Binder edits against the bacterial UPF0102 protein SAMN02745221_01812

Target sequence: MKRELGRWGEKIASDYLMQKGYKILARNYYTRYGEIDIICQRDGILVLVEVKTRQNLHYGEPEEAVTTRKISHIRKAAAVYLNQTDVFYKEIRFDVISILLEEKRYEIKHIENAFY

Starting binder sequence: SKEEEELEKEKKKYEKLKKSYEAIKEKVKGLGPLAESELGKRFLIYYNLFGATFGFAAAALEEKDVEDAKQFVEILENSEKKLKKLLAAVEALQ

Folding the sequences together gives this model.
Amino acid sequence: MKRELGRWGEKIASDYLMQKGYKILARNYYTRYGEIDIICQRDGILVLVEVKTRQNLHYGEPEEAVTTRKISHIRKAAAVYLNQTDVFYKEIRFDVISILLEEKRYEIKHIENAFY
Amino acid sequence: SKEEEELEKEKKKYEKLKKSYEAIKEKVKGLGPLAESELGKRFLIYYNLFGATFGFAAAALEEKDVEDAKQFVEILENSEKKLKKLLAAVEALQ
Repeated sequence: MKRELGRWGEKIASDYLMQKGYKILARNYYTRYGEIDIICQRDGILVLVEVKTRQNLHYGEPEEAVTTRKISHIRKAAAVYLNQTDVFYKEIRFDVISILLEEKRYEIKHIENAFY
Repeated sequence: SKEEEELEKEKKKYEKLKKSYEAIKEKVKGLGPLAESELGKRFLIYYNLFGATFGFAAAALEEKDVEDAKQFVEILENSEKKLKKLLAAVEALQ
């Protein structure tokens, strides 16, 4: 159930990014430190994306932030990826795409520079 | 033991790389307008990766985690090579 929701959210996020002109470089990039959900690029900016999928948030509830431990793991995974690739980029950015499922609809929030 | 010997080898590499980083860091202070060129921006991206990875390598050495130490020291070595080439190219723009 949660695994299927997460895969659904990652596909939605990937499609959203492509519609916005991003080139998808990798999906579900695995390292011993964890997974980077989506790696993409637009206008020379390399973007590492964490996808968060939520169901039925109550009115006024804050969106859960990415933990410091998760941030640390993503940064280690980024170092592994960057060492293995020769893709030219001018800048690196860490984004969050939050997808809220509300019964029969969903809402996408793309938070650029969500953490550093 | 073999693990202790490997860890000491990585520590020696780390200390050498740290001296190299400090030397590069001083040149970064002197880049001025060159830092805004396309090559300068590319150089700074690798410079930031190089700098950020020292924390991971230091933590691995402190925890005596040989696999992590080897991983991050290798990244530092690769980053150093790329940085030296890019720095030379950036300095040639003068």

The binder is a 94-residue miniprotein whose second and third helices face the target. The site comprises a target loop bearing Arg32 and Tyr33, a helical surface from Arg75 to Asn83, and the loop and strand that follow, from Thr85 to Ile92. Every structure and binding outcome described here comes from computational prediction, not from measurement. Each step edits the current lead, meaning the best design so far, and is compared with it.

Step 1. What happens when the starting design receives G51L and F56R, both in helix 2? Result: The variant is predicted to bind far worse, so the starting design remains the current lead. Binder Phe56 lies against target Arg75 and Lys76, while binder Gly51 has no consistent partner. The edited binder cannot be placed reliably on the target. Arginine may be repelled by this basic patch, and leucine may crowd its neighbours, but the two effects cannot be separated.

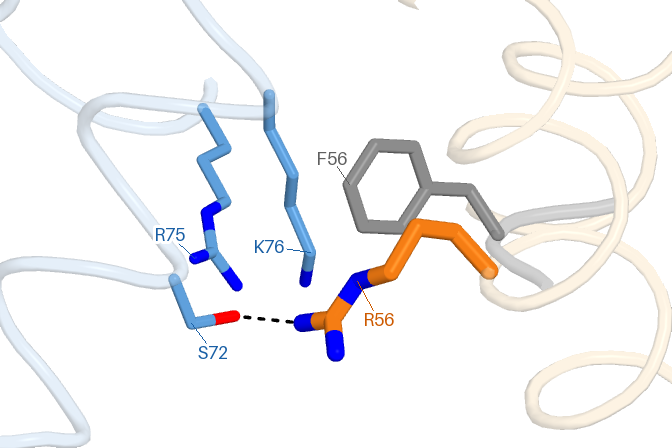
F56R is shown beside target Ser72, Arg75 and Lys76, with the old side chain gray, the new one orange and target residues blue. The close-ups each come from a single predicted structure, whose polar contacts are dashed; a bond that most other predictions lack is treated as absent in the text.

Step 2. How does the binder fare with A59E in helix 2 and Q71D in helix 3? Result: The pair is predicted to improve binding greatly, and both edits are carried forward. Binder Ala59 has no lasting contact, whereas Glu59 forms a salt bridge with target Lys76. Binder Gln71 only grazes target Tyr33 and Val80, whereas the new aspartate bridges to target Arg32 and hydrogen-bonds to Tyr33. Binder Lys82 also gains a hydrogen bond to the backbone of target Asn83. Pairing acids with the target's positive charges probably explains the gain.

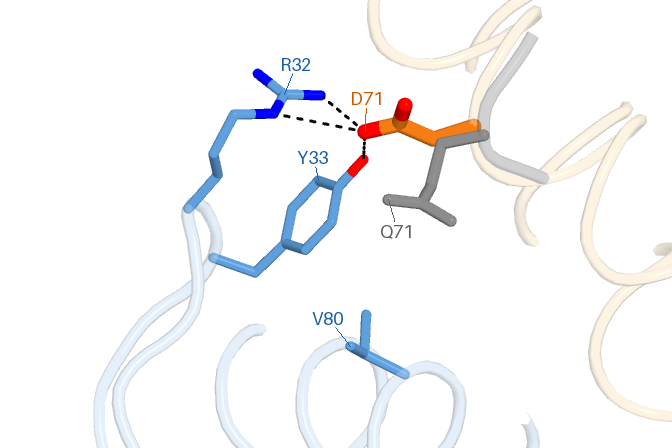
Q71D is shown with target Arg32, Tyr33 and Val80.

Step 3. What is the effect of L49F, F56V and E59F along helix 2? Result: Together they are predicted to be very harmful and are dropped. At binder position 49, leucine rests on target Ile92, and phenylalanine reaches Ala79 and Leu82 as well. However, binder Val56 merely brushes target Arg75, where phenylalanine covers Arg75, Lys76 and Ala79, and binder Phe59 loses the bridge to target Lys76. The binder shifts, gaining contacts around target Leu82 and Asp86 but losing salt bridges to Arg32. The added packing apparently cannot repay these losses.

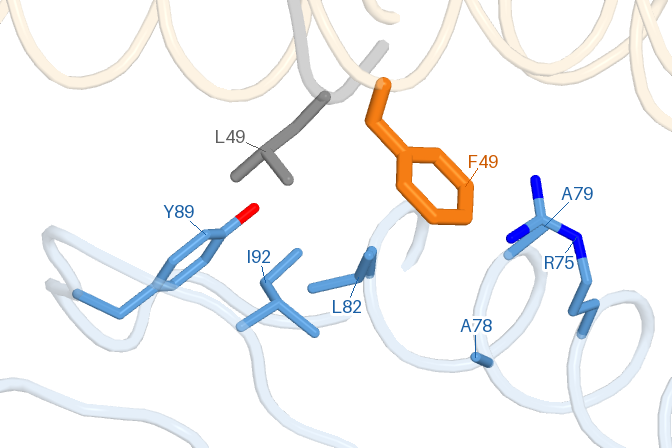
L49F is shown among target residues including Ala79, Leu82 and Ile92.

Step 4. What follows from F56Q in helix 2 with D68W in helix 3? Result: This design is predicted to bind much worse, and the current lead stands. Binder Gln56 keeps only target Lys76 from the patch that phenylalanine covers. Binder Trp68 leans on target Tyr33 and Lys76 but gives up aspartate's salt bridge to Arg32 and hydrogen bond to Tyr33. The bridge from binder Glu59 to target Lys76 also disappears. Reduced packing at position 56 and lost charge pairs may both contribute.

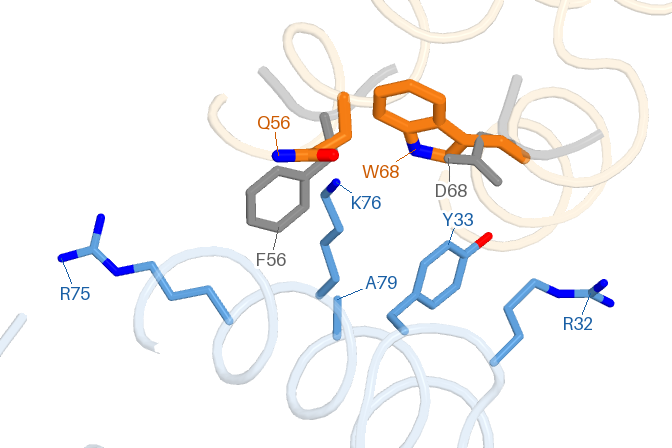
D68W and F56Q are shown with target Arg32, Tyr33, Arg75, Lys76 and Ala79.

Step 5. What does D71N in helix 3 do on its own? Result: It is predicted to impair binding severely and is not kept. Binder Asn71 retains the hydrogen bond to target Tyr33 but loses the salt bridge to target Arg32. Because asparagine resembles aspartate in size but is neutral, the charge appears to be what matters in this design.

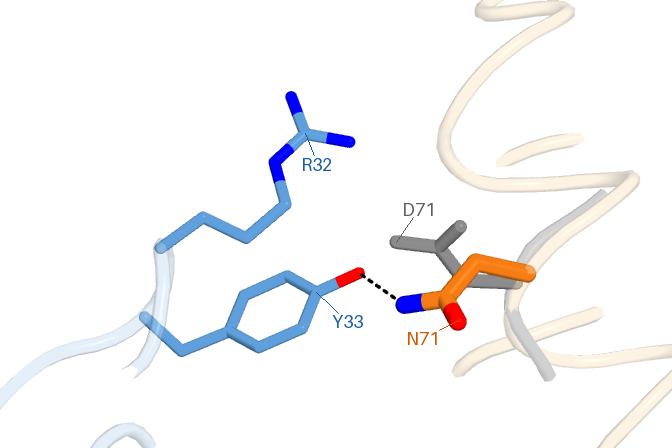
D71N is shown next to target Arg32 and Tyr33.

Step 6. How do E38S in helix 2 and N78G in helix 3 affect the design? Result: The variant is predicted to bind far worse and is set aside. In the current lead, binder Asn78 hydrogen-bonds to target Asn83, while binder Glu38 has no regular contact. The variant yields no trustworthy arrangement of the complex. Glycine removes the bonding side chain and tends to loosen helices, a plausible cause, although E38S may share the blame.

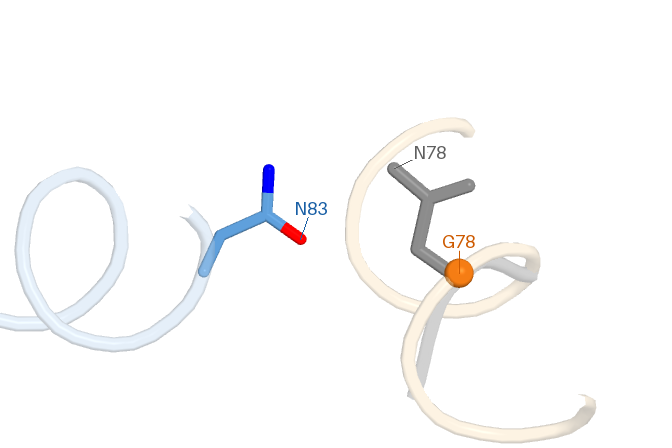
N78G is shown near target Asn83, with the variant laid onto the earlier design's pose.

Step 7. What comes of Y46L in helix 2 with F72Y in helix 3? Result: These edits are predicted to be strongly harmful, and neither is retained. Binder Tyr46 sits against target Tyr89, whereas leucine only skims target Leu82 and Asn83. Binder Phe72 contacts target Tyr33 and Lys76, whereas its replacement keeps just Lys76. The binder moves, and its Phe56 and Glu59 both lose hold of target Lys76. The original rings may help seat the helices, though neither is tested alone.

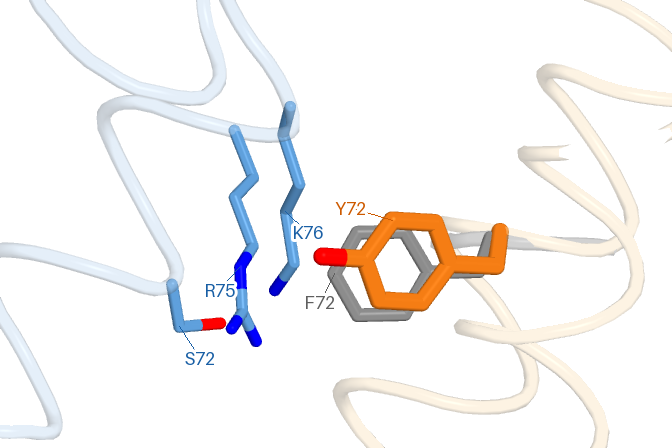
F72Y is shown with target Ser72, Arg75 and Lys76, with the old binder laid onto the new pose.

Step 8. How does the design respond to L49R in helix 2? Result: It is predicted to bind much worse, so leucine stays. Binder Leu49 makes a hydrophobic contact with target Ile92, and with arginine there no dependable binding position emerges. A long, charged side chain probably fits poorly against this nonpolar spot.

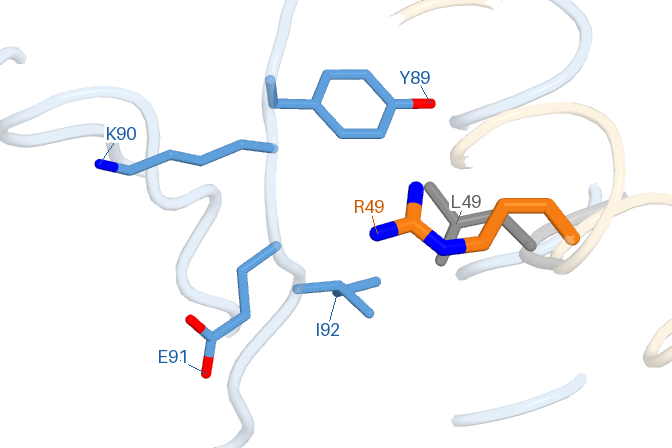
L49R is shown near target Tyr89, Lys90, Glu91 and Ile92, with the variant laid onto the earlier design's pose.

Step 9. What happens with F56G in helix 2? Result: The edit is predicted to impair binding greatly and is discarded. Binder Gly56 offers nothing in place of the ring's contacts with target Arg75, Lys76 and Ala79. The binder repositions, and its Glu59, Glu67 and Asp68 lose their salt bridges, although its Glu74 picks up target Arg32. This single edit suggests that the ring anchors the interface, though glycine may also weaken the helix.

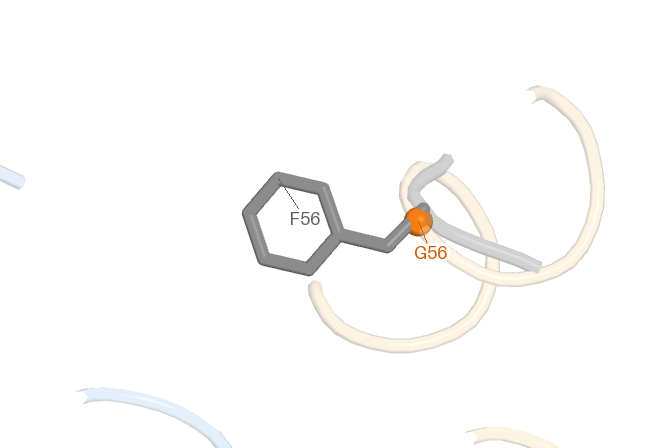
F56G is shown with the old binder laid onto the new pose and no target residue close enough to draw.

Step 10. What is the effect of I45L in helix 2? Result: The variant is predicted to bind better and becomes the current lead. Both isoleucine and leucine at binder position 45 rest against target Lys90, so the contacts do not explain the gain. Leucine's greater tendency to form helices is one possibility.

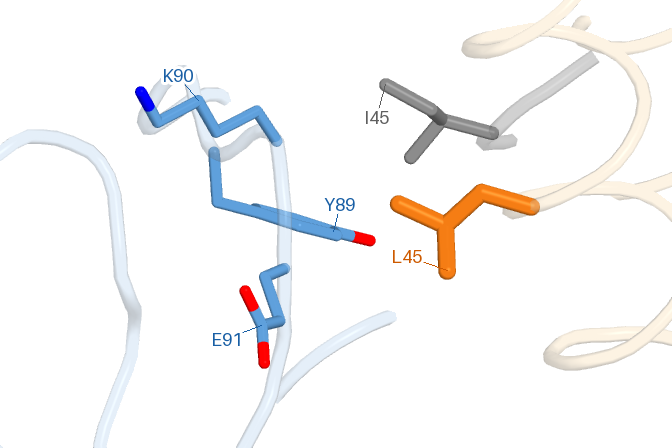
I45L is shown with target Tyr89, Lys90 and Glu91.

Step 11. How does the binder fare with D68S and K82R, both in helix 3? Result: The pair is predicted to be helpful and is carried forward. Binder Ser68 exchanges aspartate's salt bridge to target Arg32 for hydrogen bonds to Arg32 and Tyr33, and binder Glu67 loses its bridge too. Binder Lys82 has only glancing contacts, whereas arginine hydrogen-bonds to the backbone of target Leu82 and Val87 and lies against Phe88. Arginine's flat, hydrogen-donating head may suit this loop, but the credit cannot be divided between the edits.

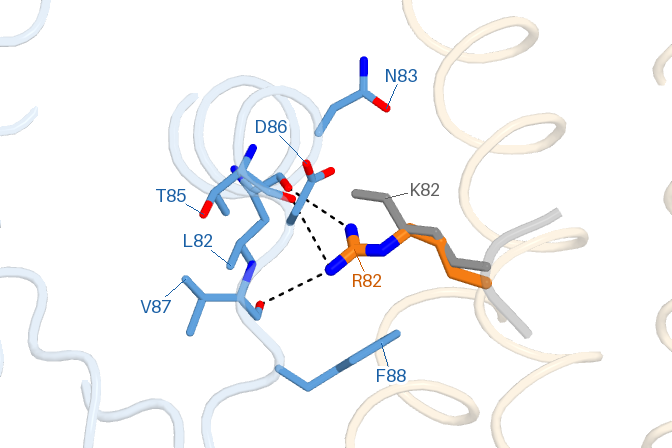
K82R is shown with target Leu82, Asn83 and Thr85 through Phe88.

Step 12. What follows from E59N in helix 2 with L86I in helix 3? Result: This combination is predicted to bind far worse, leaving the current lead unchanged. Binder Glu59 pairs with target Lys76 and binder Leu86 touches target Phe88, but neither replacement holds a steady contact. Binder Ser68 also loses its hydrogen bond to target Tyr33, while binder Glu67 regains its bridge to target Arg32. The missing charge, the altered hydrophobic shape or both could be responsible.

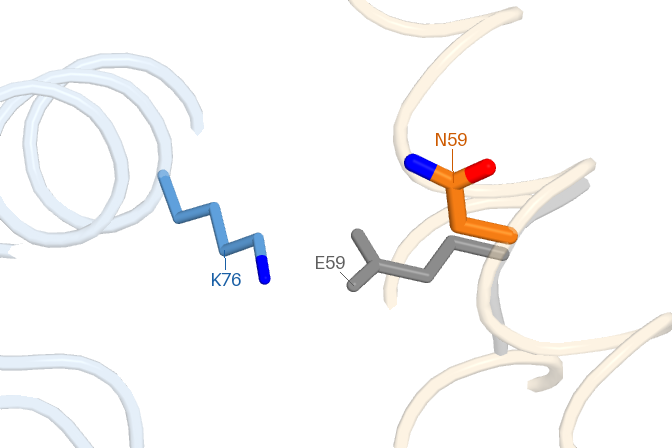
E59N is shown beside target Lys76.

Step 13. What do L45I in helix 2 and R82K in helix 3 do together? Result: They are predicted to impair binding and are not adopted. The contacts of binder position 45 move from target Glu91 and Ile92 to Tyr89 and Lys90. Binder Lys82 forms a salt bridge with target Asp86 but lacks arginine's backbone hydrogen bonds and its contact with target Phe88. The outcome agrees with steps 10 and 11, and suggests that a new salt bridge need not outweigh the contacts it replaces.

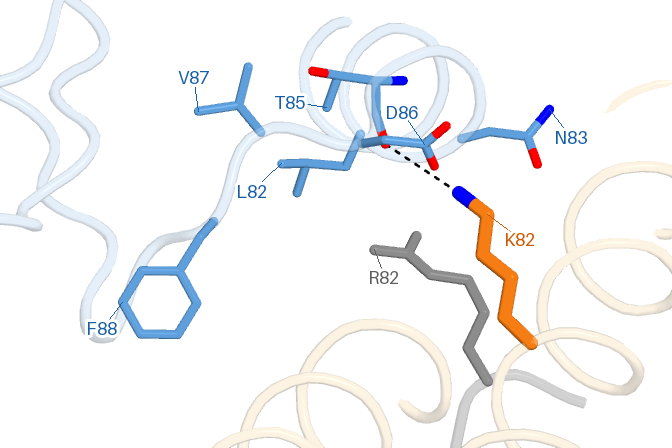
R82K is shown with target Leu82, Asn83 and Thr85 through Phe88.

Step 14. How do F56E in helix 2 and F72L in helix 3 affect the design? Result: The pair is predicted to be very harmful, so both phenylalanines stay. Binder Phe56 and Phe72 share target Lys76, with the former also covering Arg75 and Ala79 and the latter Tyr33. Without them, the binder's placement is uncertain. Although glutamate complements the nearby charges, this patch seems to need broad packing surfaces.

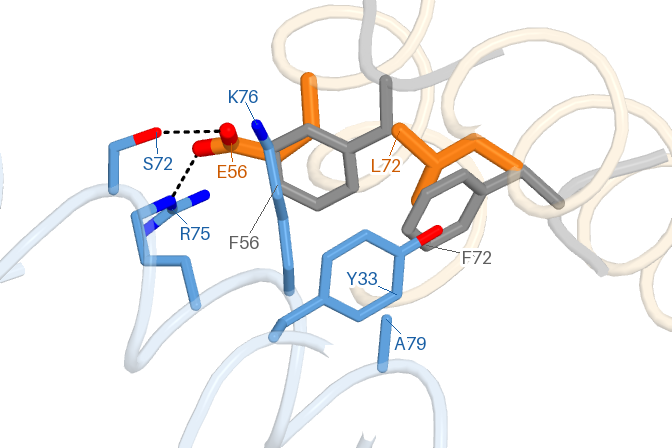
F56E and F72L are shown with target Tyr33, Ser72, Arg75, Lys76 and Ala79.

Step 15. What comes of R42I and A52E in helix 2 with D71Q in helix 3? Result: The variant is predicted to bind better, and all three edits are kept. Binder Ala52 scarcely reaches target Arg75, whereas glutamate lies along it and forms a salt bridge. Binder Ile42 keeps target Lys90 but drops arginine's contacts with Phe88 and Tyr89. Binder Gln71 hydrogen-bonds to and rests on target Tyr33, just as aspartate does. Unlike in step 5, that aspartate has no bridge to target Arg32 to lose, which may be why a neutral residue is now tolerated. The new charge pair is a plausible source of the gain, but it is not tested alone.

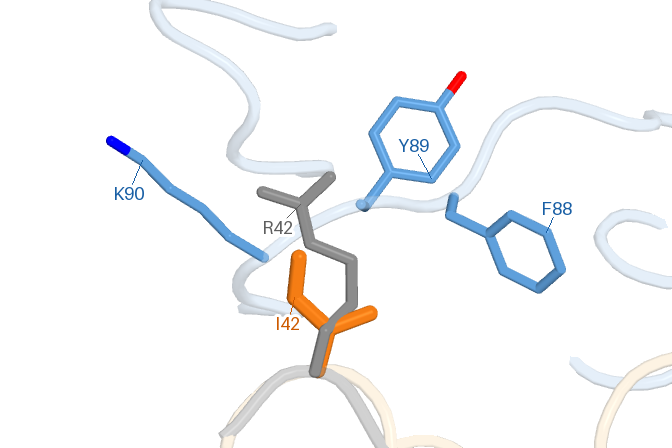
R42I is shown with target Phe88, Tyr89 and Lys90.

Step 16. What happens with I42W in helix 2 and R82L in helix 3? Result: These edits are predicted to be harmful and are left out. Binder Trp42 adds target Phe88 to isoleucine's contact with Lys90. Binder Leu82 still touches target Phe88 but cannot make arginine's hydrogen bonds to the backbone of target Leu82 and Thr85. Binder Ser68 also loses its bond to target Tyr33. Extra hydrophobic contact, including that of binder Leu49 and Phe50 with target Leu82, apparently fails to compensate.

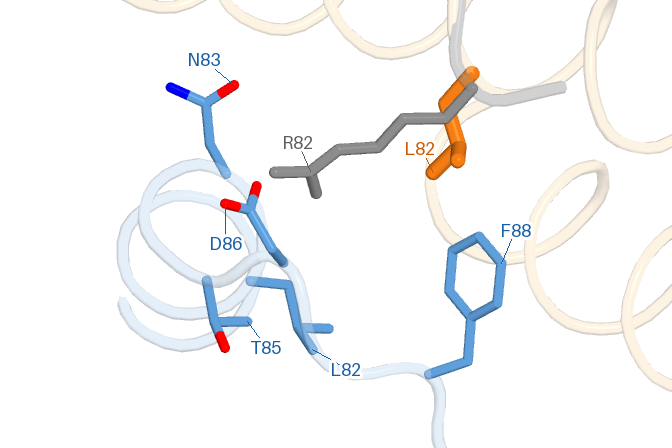
R82L is shown with target Leu82, Asn83, Thr85, Asp86 and Phe88.

The best design overall is the one from step 15: SKEEEELEKEKKKYEKLKKSYEAIKEKVKGLGPLAESELGKIFLLYYNLFGETFGFAAEALEEKDVESAKQFVEILENSEKRLKKLLAAVEALQ

It differs from the start by R42I, I45L, A52E, A59E, D68S and K82R, with binder position 71 back at glutamine. It is predicted to bind far better than the starting design, and its interface is modelled with confidence.

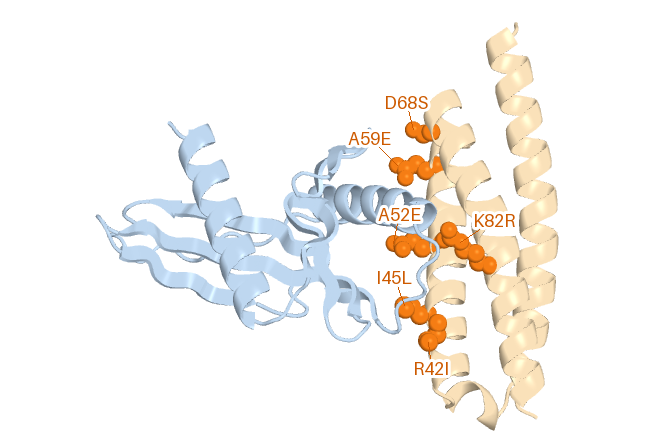
The whole final complex is shown with the target pale blue, the binder pale orange and the side chains that differ from the start as orange spheres.

The predictions favor a binder that combines hydrophobic packing with well-placed polar groups. Binder Phe56 and Phe72 cover the target surface around Tyr33, Arg75 and Lys76. Binder Leu45 and Leu49 meet the target strand at Ile92, binder Ile42 rests on target Lys90, and binder Tyr46 and Leu86 contact target Phe88. Glutamates at binder positions 52 and 59 complement target Arg75 and Lys76. Binder positions 68 and 71 suit polar side chains that engage target Arg32 and Tyr33, with the charge at 71 appearing to matter when it forms a salt bridge. Binder Asn78 bonds to target Asn83, and binder Arg82 reaches the target backbone nearby.

The predictions argue against removing the ring at binder position 56 or putting arginine at 49. Less directly, since the evidence comes from combined edits, they also disfavor losing the acid at 59, placing glycine at 78, replacing the aromatic residues at 46 and 72, and trading hydrogen bonds at 68 or 82 for hydrophobic contact.